# Editing a minibinder against a bacterial DUF4422 protein

A tryptophan near the start of the target chain was the landmark of this site, with several binder side chains gathered around its broad ring. The target was a bacterial DUF4422 domain-containing protein, possibly just one domain of it, and the binder was a 69-residue miniprotein. All structures and changes in binding described here were computed, and none was measured.

Target sequence: MDGWDIITTPLNDVRRIGGFSNLKQHWDADEHLRLNDLRHMYDILCERHPDYKTDADAVLNGRTAAFCNMFIMRKEIFFEYNEWLFPLLDGFAMTTDFSKMDMQTTRAVGHLSERLLNIFIAHK

Starting binder: SEEEREERMEEMRERGIDILKQLGLDPDDYEIPVRNFEEINEVRVIRLNGSSIIYDLDEGRIKEMELAR

Folding the sequences together gives this model.
Amino acid sequence: MDGWDIITTPLNDVRRIGGFSNLKQHWDADEHLRLNDLRHMYDILCERHPDYKTDADAVLNGRTAAFCNMFIMRKEIFFEYNEWLFPLLDGFAMTTDFSKMDMQTTRAVGHLSERLLNIFIAHK
Amino acid sequence: SEEEREERMEEMRERGIDILKQLGLDPDDYEIPVRNFEEINEVRVIRLNGSSIIYDLDEGRIKEMELAR
Repeated sequence: MDGWDIITTPLNDVRRIGGFSNLKQHWDADEHLRLNDLRHMYDILCERHPDYKTDADAVLNGRTAAFCNMFIMRKEIFFEYNEWLFPLLDGFAMTTDFSKMDMQTTRAVGHLSERLLNIFIAHK
Repeated sequence: SEEEREERMEEMRERGIDILKQLGLDPDDYEIPVRNFEEINEVRVIRLNGSSIIYDLDEGRIKEMELAR
């Protein structure tokens, strides 16, 4: 492979942005997000893909991430990412609110996908 | 408006293609998902299991290099 695989935004440092110690604290501080949703996604990720646990821990306990879900990927990698990503998001959505998906759950999925991108990149 | 949104989406796709061409990459090999996004001047360019760089889009050159783990 002679080229670049992924193009995204530069890493943002949550300590510089808002004085947060890590990405979990940054998530917890947002009044529109629930920490249990992040924990739920983490549990699903580690259950379905145990080999991602170390990378998930490193990213979520770390200070930096690429936000905004902006990326360009080689087509093969994009396919792999979607094959990995969407079952995780579907699993989260199906097990989070048994009465129905609501607006808050829908917003959480977008924010979870931002963190999952960073974890995917860290794992590869 | 819907027309303004579609125009922004086209602009973002064209920008993604321009970024790829500036890096010497063939846009046909890449996927550019359309996303609502702010204007950017730098990109992080990653080789999986390898190094990454920060590339300055305005100056057209590598600004930083990160060593692989």

The binder's first strand made backbone hydrogen bonds with target M73, and its second with target D5, I6 and T8. Its first helix placed L20 against target I72 and L23 against target I7, while binder L25, V45, R47 and I53 surrounded the tryptophan, target W4. Each mutant was built from, and compared with, the working design, meaning the best one up to that point. All edits refer to the binder.

## V45A

V45A gave a better predicted binder and became the working design. In the second strand, valine had rested against target W4 and I7, whereas alanine reached only W4. Losing a contact does not by itself explain a gain, but the branched valine may have crowded a spot better suited to a single methyl group.

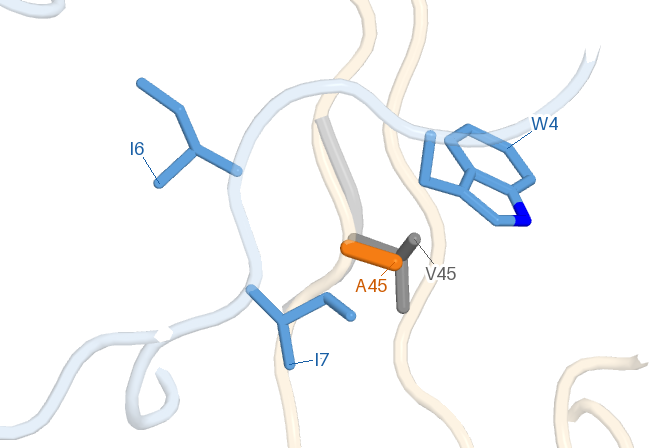
V45A is shown with the old side chain in gray, the new one in orange, and target W4, I6 and I7 in blue. In every panel, a dashed line is a polar contact in that particular model; only those that persist from model to model count as bonds in the text.

## R35Y/A45Y

R35Y/A45Y ranked far lower. Loop residue R35 had only grazed target N69 and M70, and its replacement settled against M70 and F71. Tyrosine at 45 met target I7 instead of W4. Binder L25 also lost W4, and binder R47 and L48 lost their hydrogen bonds to target G3 and D5. These losses suggest that the large ring at 45 pried the region apart, although neither edit was tested alone.

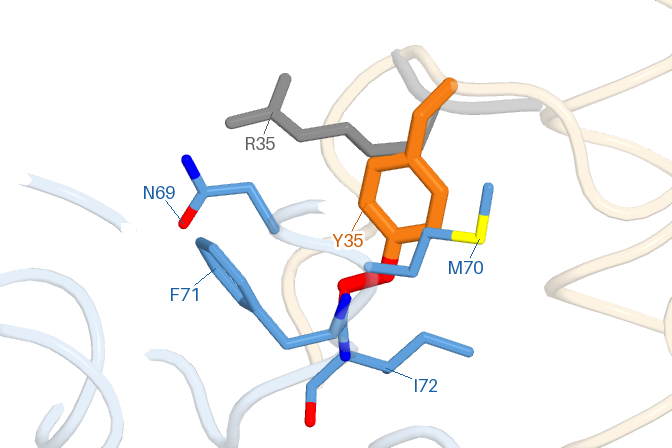
R35Y is shown with target N69, M70, F71 and I72.

## V43I

V43I was predicted to be harmless, but brought no gain and was not kept. Both side chains lay against target I7 from the second strand, while neighboring binder R44 lost its packing with target T8. The extra carbon apparently found nothing useful to fill.

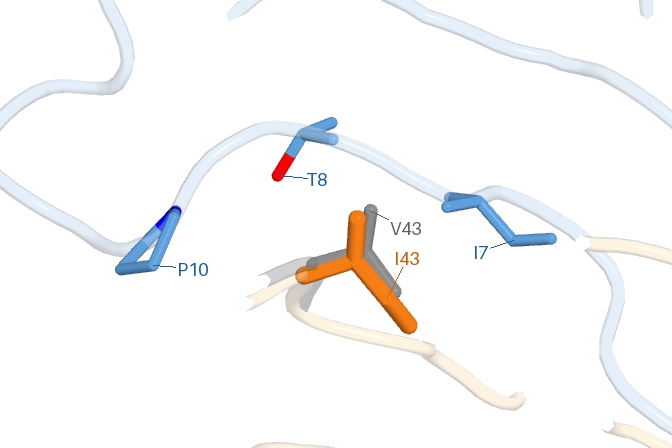
V43I appears beside target I7, T8 and P10.

## A45L

A45L was predicted to impair binding. Leucine kept target W4 and regained I7, and binder R35 picked up target N69, but binder L23 came off I7 and R44 stopped packing against target T8. As with valine, reaching I7 from here did not pay, probably because the bulk displaced neighbors.

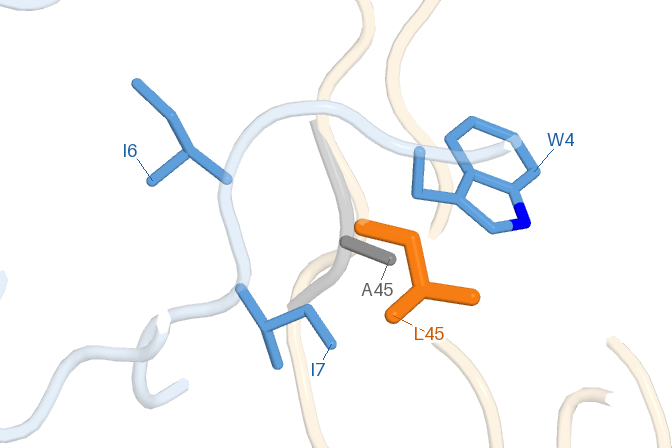
A45L is drawn with target W4, I6 and I7.

## R35I

With R35I, the ranking was essentially unchanged, so arginine stayed. Isoleucine turned a glancing loop contact into packing against target M70 and I72. A hydrophobic side chain suits those partners, and the contacts do not explain why it earned nothing.

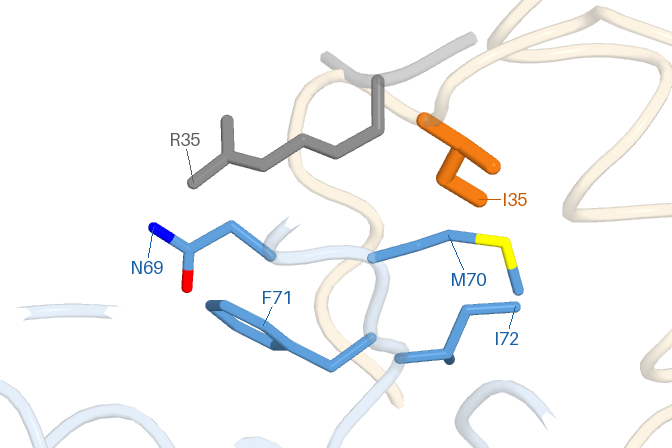
R35I is seen near target N69, M70, F71 and I72.

## P33V/E42A

P33V/E42A was superior by the score, and both edits joined V45A in the working design. In the first strand, valine retained proline's packing against target F71 and F78 and added a backbone hydrogen bond with F71. Binder M12, I32 and V34 also closed onto target M70. In the second strand, E42 had only brushed target P10, and alanine lay just as loosely by T9 and P10.

Proline lacks the amide hydrogen used in strand pairing, so replacing it plausibly let the pairing extend. That is an inference, since E42A could also have contributed.

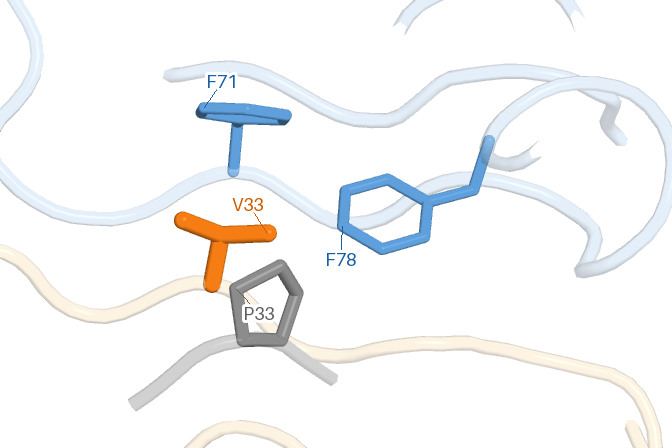
P33V is shown against target F71 and F78.

## L48K

L48K ranked about level with the new working design and was set aside. This loop leucine had packed against target D5, I6, I77 and K124, with a backbone hydrogen bond to D5. Lysine merely skimmed D5, and binder I46 lost target I121. The contacts do not explain why so much could be given up at so little cost.

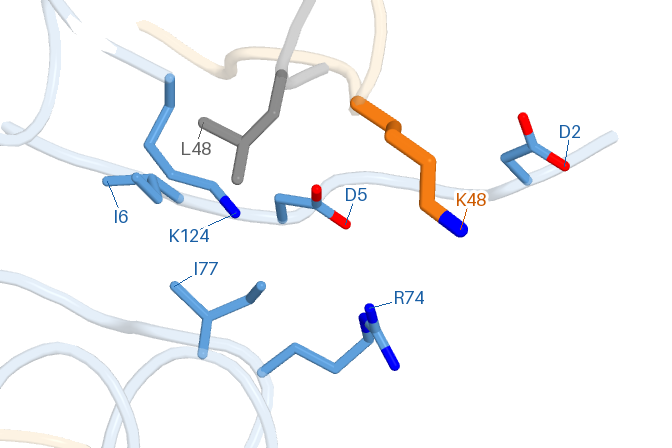
L48K appears among target D2, D5, I6, R74, I77 and K124.

## E38Q

Predicted binding hardly moved with E38Q, which was not adopted. The loop glutamate had leaned on target N69 and hydrogen-bonded to its backbone. Glutamine, whose amide can donate hydrogen bonds, did the same and also reached the backbone of target F67, while binder F37 gained a backbone bond to N69. Such bonds may only replace those otherwise made with water.

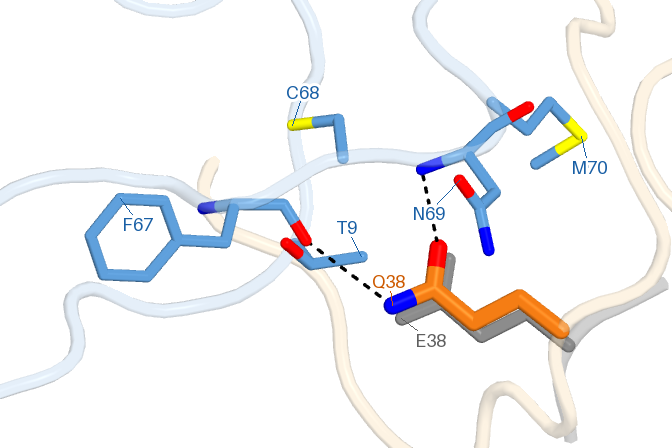
E38Q is drawn with target T9, F67, C68, N69 and M70.

## E38Q/I46E

E38Q/I46E was neither superior nor inferior by the score, and the working design stood. Glutamine repeated its hydrogen bonds and also touched target C68, while binder I40 lost target T9. In the second strand, glutamate gave up isoleucine's packing against target I6 and I121 but preserved the backbone pairing with D5 and I6. The backbone may matter more here than the side chain, unless the edits offset each other.

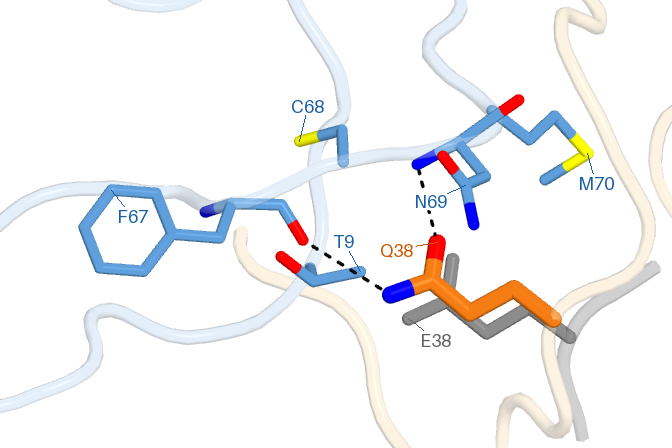
E38Q, from the double mutant, is shown near target F67, C68 and N69.

## R47V

R47V made a comparable predicted binder and was left behind. At the end of the second strand, arginine had lain against target W4 and hydrogen-bonded to the backbone of target G3. Valine kept only the tryptophan contact, which suggests that the hydrogen bond was dispensable.

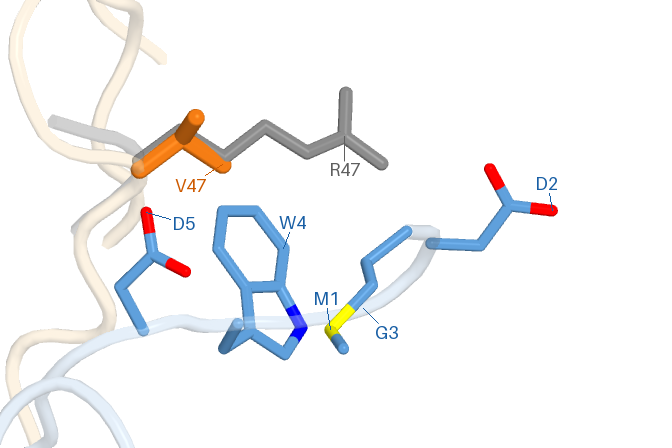
R47V is seen beside target M1, D2, G3, W4 and D5.

## R69M

R69M had no clear effect on predicted binding and was not retained. Neither arginine nor methionine made a lasting target contact from the binder's last position, so the change had little to act on.

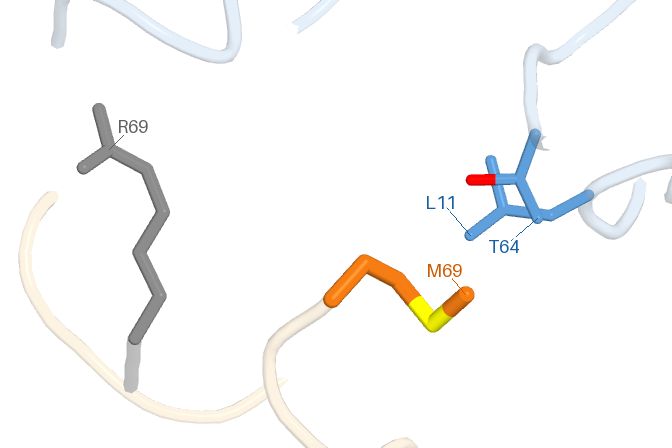
R69M is shown with target L11 and T64, the old binder overlaid on the new pose.

## N36Q/A45V

N36Q/A45V produced a poorer predicted binder. Glutamine in the loop preserved asparagine's backbone bond and packing with target N69, and valine touched target W4 as alanine had. These contacts reveal no cause. The return to valine is the likelier culprit, because the reverse edit had helped on its own, but N36Q cannot be cleared.

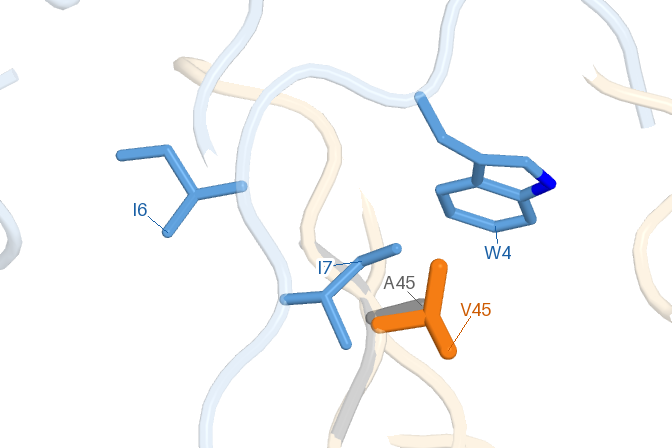
A45V appears with target W4, I6 and I7.

## E31R

E31R ranked much the same and was not carried forward. This first-strand position kept its backbone bond with target M73 and its contact with F78. Arginine added packing against target K75 but brought a positive charge close to that lysine, and the effects may have cancelled.

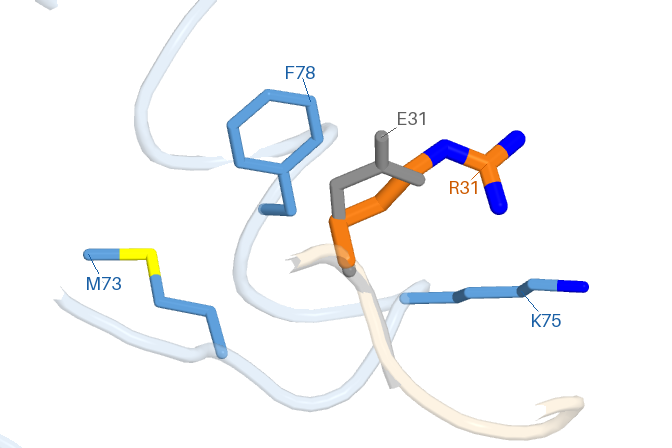
E31R is drawn beside target M73, K75 and F78.

## N36Y/I53W

The pair N36Y/I53W was predicted to be harmful. Tyrosine maintained the loop's contacts with target N69 and added a backbone hydrogen bond there, while tryptophan in the third strand touched target W4 as isoleucine had. Binder R35 gained a salt bridge with target E114, and binder E38 rearranged its bond to N69, but binder I32 and V34 lifted off target M70. The lost hydrophobic packing may have outweighed the polar gains, though neither edit can be singled out.

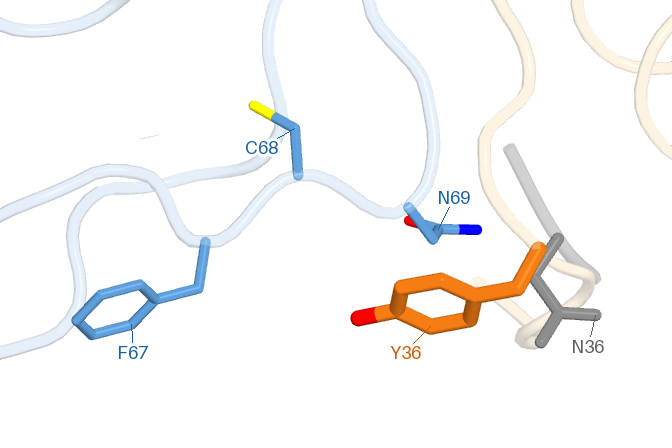
N36Y is shown near target F67, C68 and N69.

## E31D/R69H

E31D/R69H left predicted binding about where it was, and neither edit was kept. Aspartate held on to target M73 and F78 and formed a salt bridge with K75, while a backbone bond to that lysine passed from binder D28 to Y30. The terminal histidine, like arginine, found no stable partner. Together with E31R, this suggests that charge at position 31 counted for little.

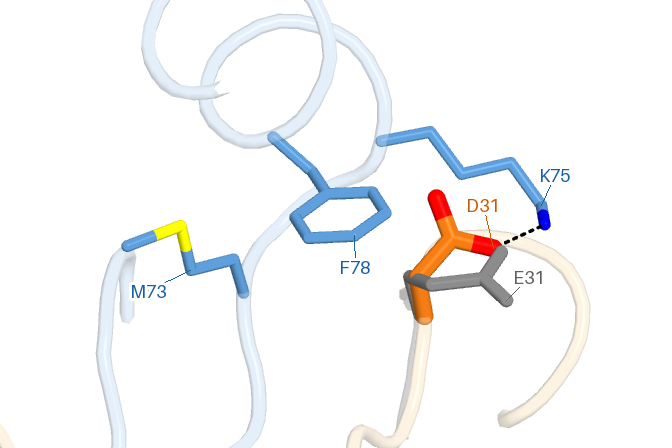
E31D is seen with target M73, K75 and F78.

## D29E/I53T

D29E/I53T was inferior by the score. Loop position 29 kept its backbone bond with target K75, and position 53 still met target W4, so the contacts leave the drop unexplained. The smaller, more polar threonine may have covered the ring less well, but it was not tested separately.

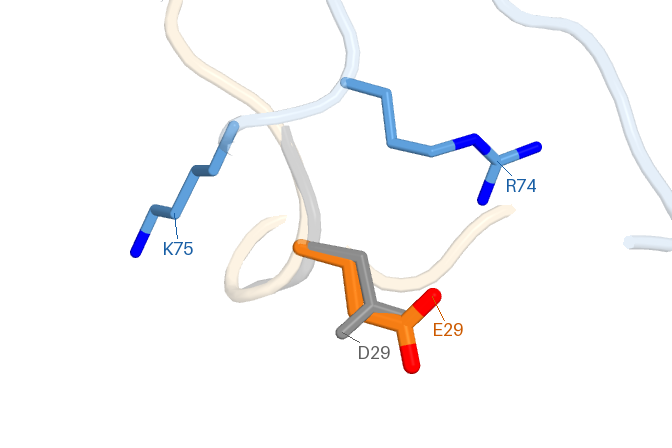
D29E appears next to target R74 and K75.

## I19L

I19L ranked lower. In the first helix, isoleucine had lightly touched target I7, M70 and I72, and leucine grazed only I7 and I72. Binder L23 lost I7, and binder L48 lost target I6. Moving the side chain's branch point may have shifted how the helix sat, with effects beyond the edited residue.

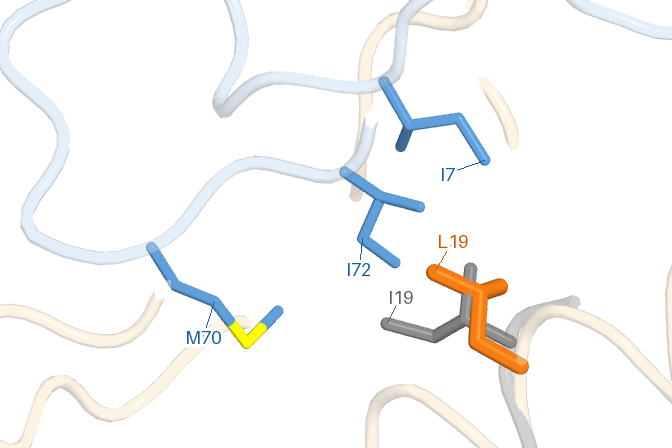
I19L is drawn with target I7, M70 and I72.

## F37N/L48D

F37N/L48D was predicted to impair binding. Asparagine lost the loop phenylalanine's faint contact with target N69, and nearby binder contacts with N69 rearranged. Aspartate surrendered leucine's backbone bond and packing, remaining only loosely beside target D5, and binder I46 left target I121. Lysine at 48 had shed the same contacts harmlessly, so repulsion from D5 or the removal of binder F37 is a likelier cause than those losses alone.

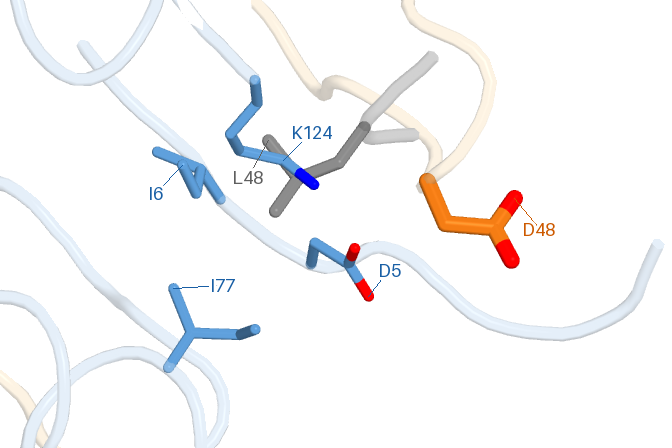
L48D is shown among target D5, I6, I77 and K124.

## I19L/D29F

I19L/D29F was a poorer predicted binder. Phenylalanine simply kept aspartate's backbone bond with target K75. Leucine again fell out of reach of target M70, and binder L23 again lost target I7. Binder E38 also lost its bond to the backbone of target N69, and binder I40 left target T9. I19L could account for the decline, leaving the effect of D29F uncertain.

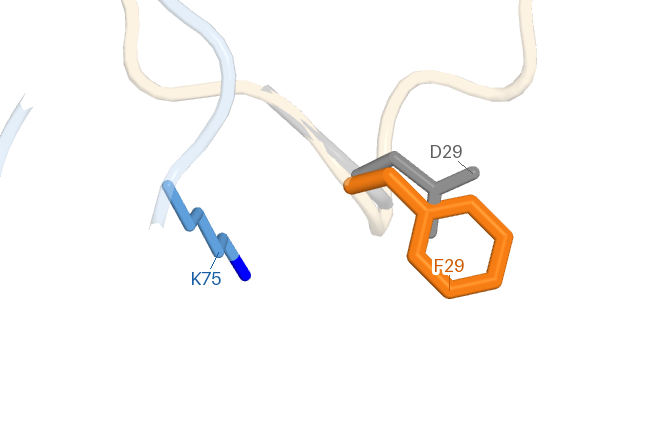
D29F is seen beside target K75.

## The final design: P33V/E42A/V45A

The best design overall carried P33V/E42A/V45A. It ranked far higher than the starting binder, and its interface was predicted with confidence.

Final binder: SEEEREERMEEMRERGIDILKQLGLDPDDYEIVVRNFEEINAVRAIRLNGSSIIYDLDEGRIKEMELAR

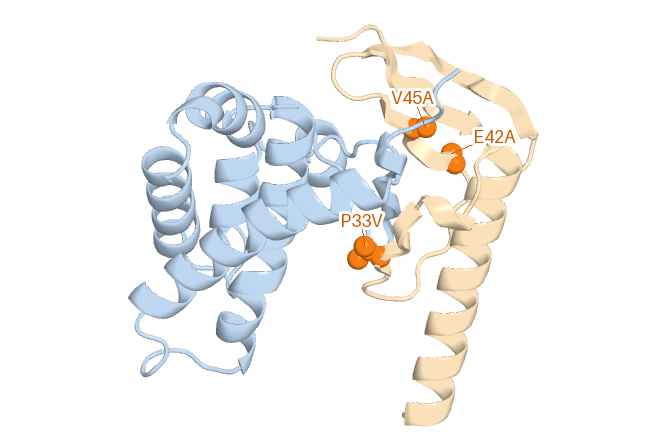
The whole final complex is shown with the target in pale blue, the binder in pale orange and the changed side chains as orange spheres.

## What this target wants from a binder

The predictions favored backbone pairing along two target strands: binder 31 and 33 with target M73 and F71, and binder 44 and 46 with target T8, D5 and I6. At binder 33, they favored valine, which offered both an amide hydrogen and a hydrophobic side chain for target F71 and F78, although it was tested only alongside E42A.

Hydrophobic packing surrounded this pairing. Binder M12, I32, V34 and I40 covered target M70, binder L20, Y30 and I32 met target I72, and binder L23 and V43 met target I7. Beside target W4, the predictions favored a small alanine at binder 45, and every design with something larger there ranked lower than its alanine counterpart. They preferred isoleucine to leucine at binder 19. Isoleucine also looked safest at 53, though its replacements came only in pairs.

Binder positions 31, 38, 43, 47 and 69 tolerated the changes tried, as did 35 with isoleucine and 48 with lysine, and extra side-chain hydrogen bonds or salt bridges brought no evident reward. The predictions argued mainly against bulk at 45 and, less certainly, against proline at 33, uncovering target M70, and placing an acidic residue at binder 48 beside target D5.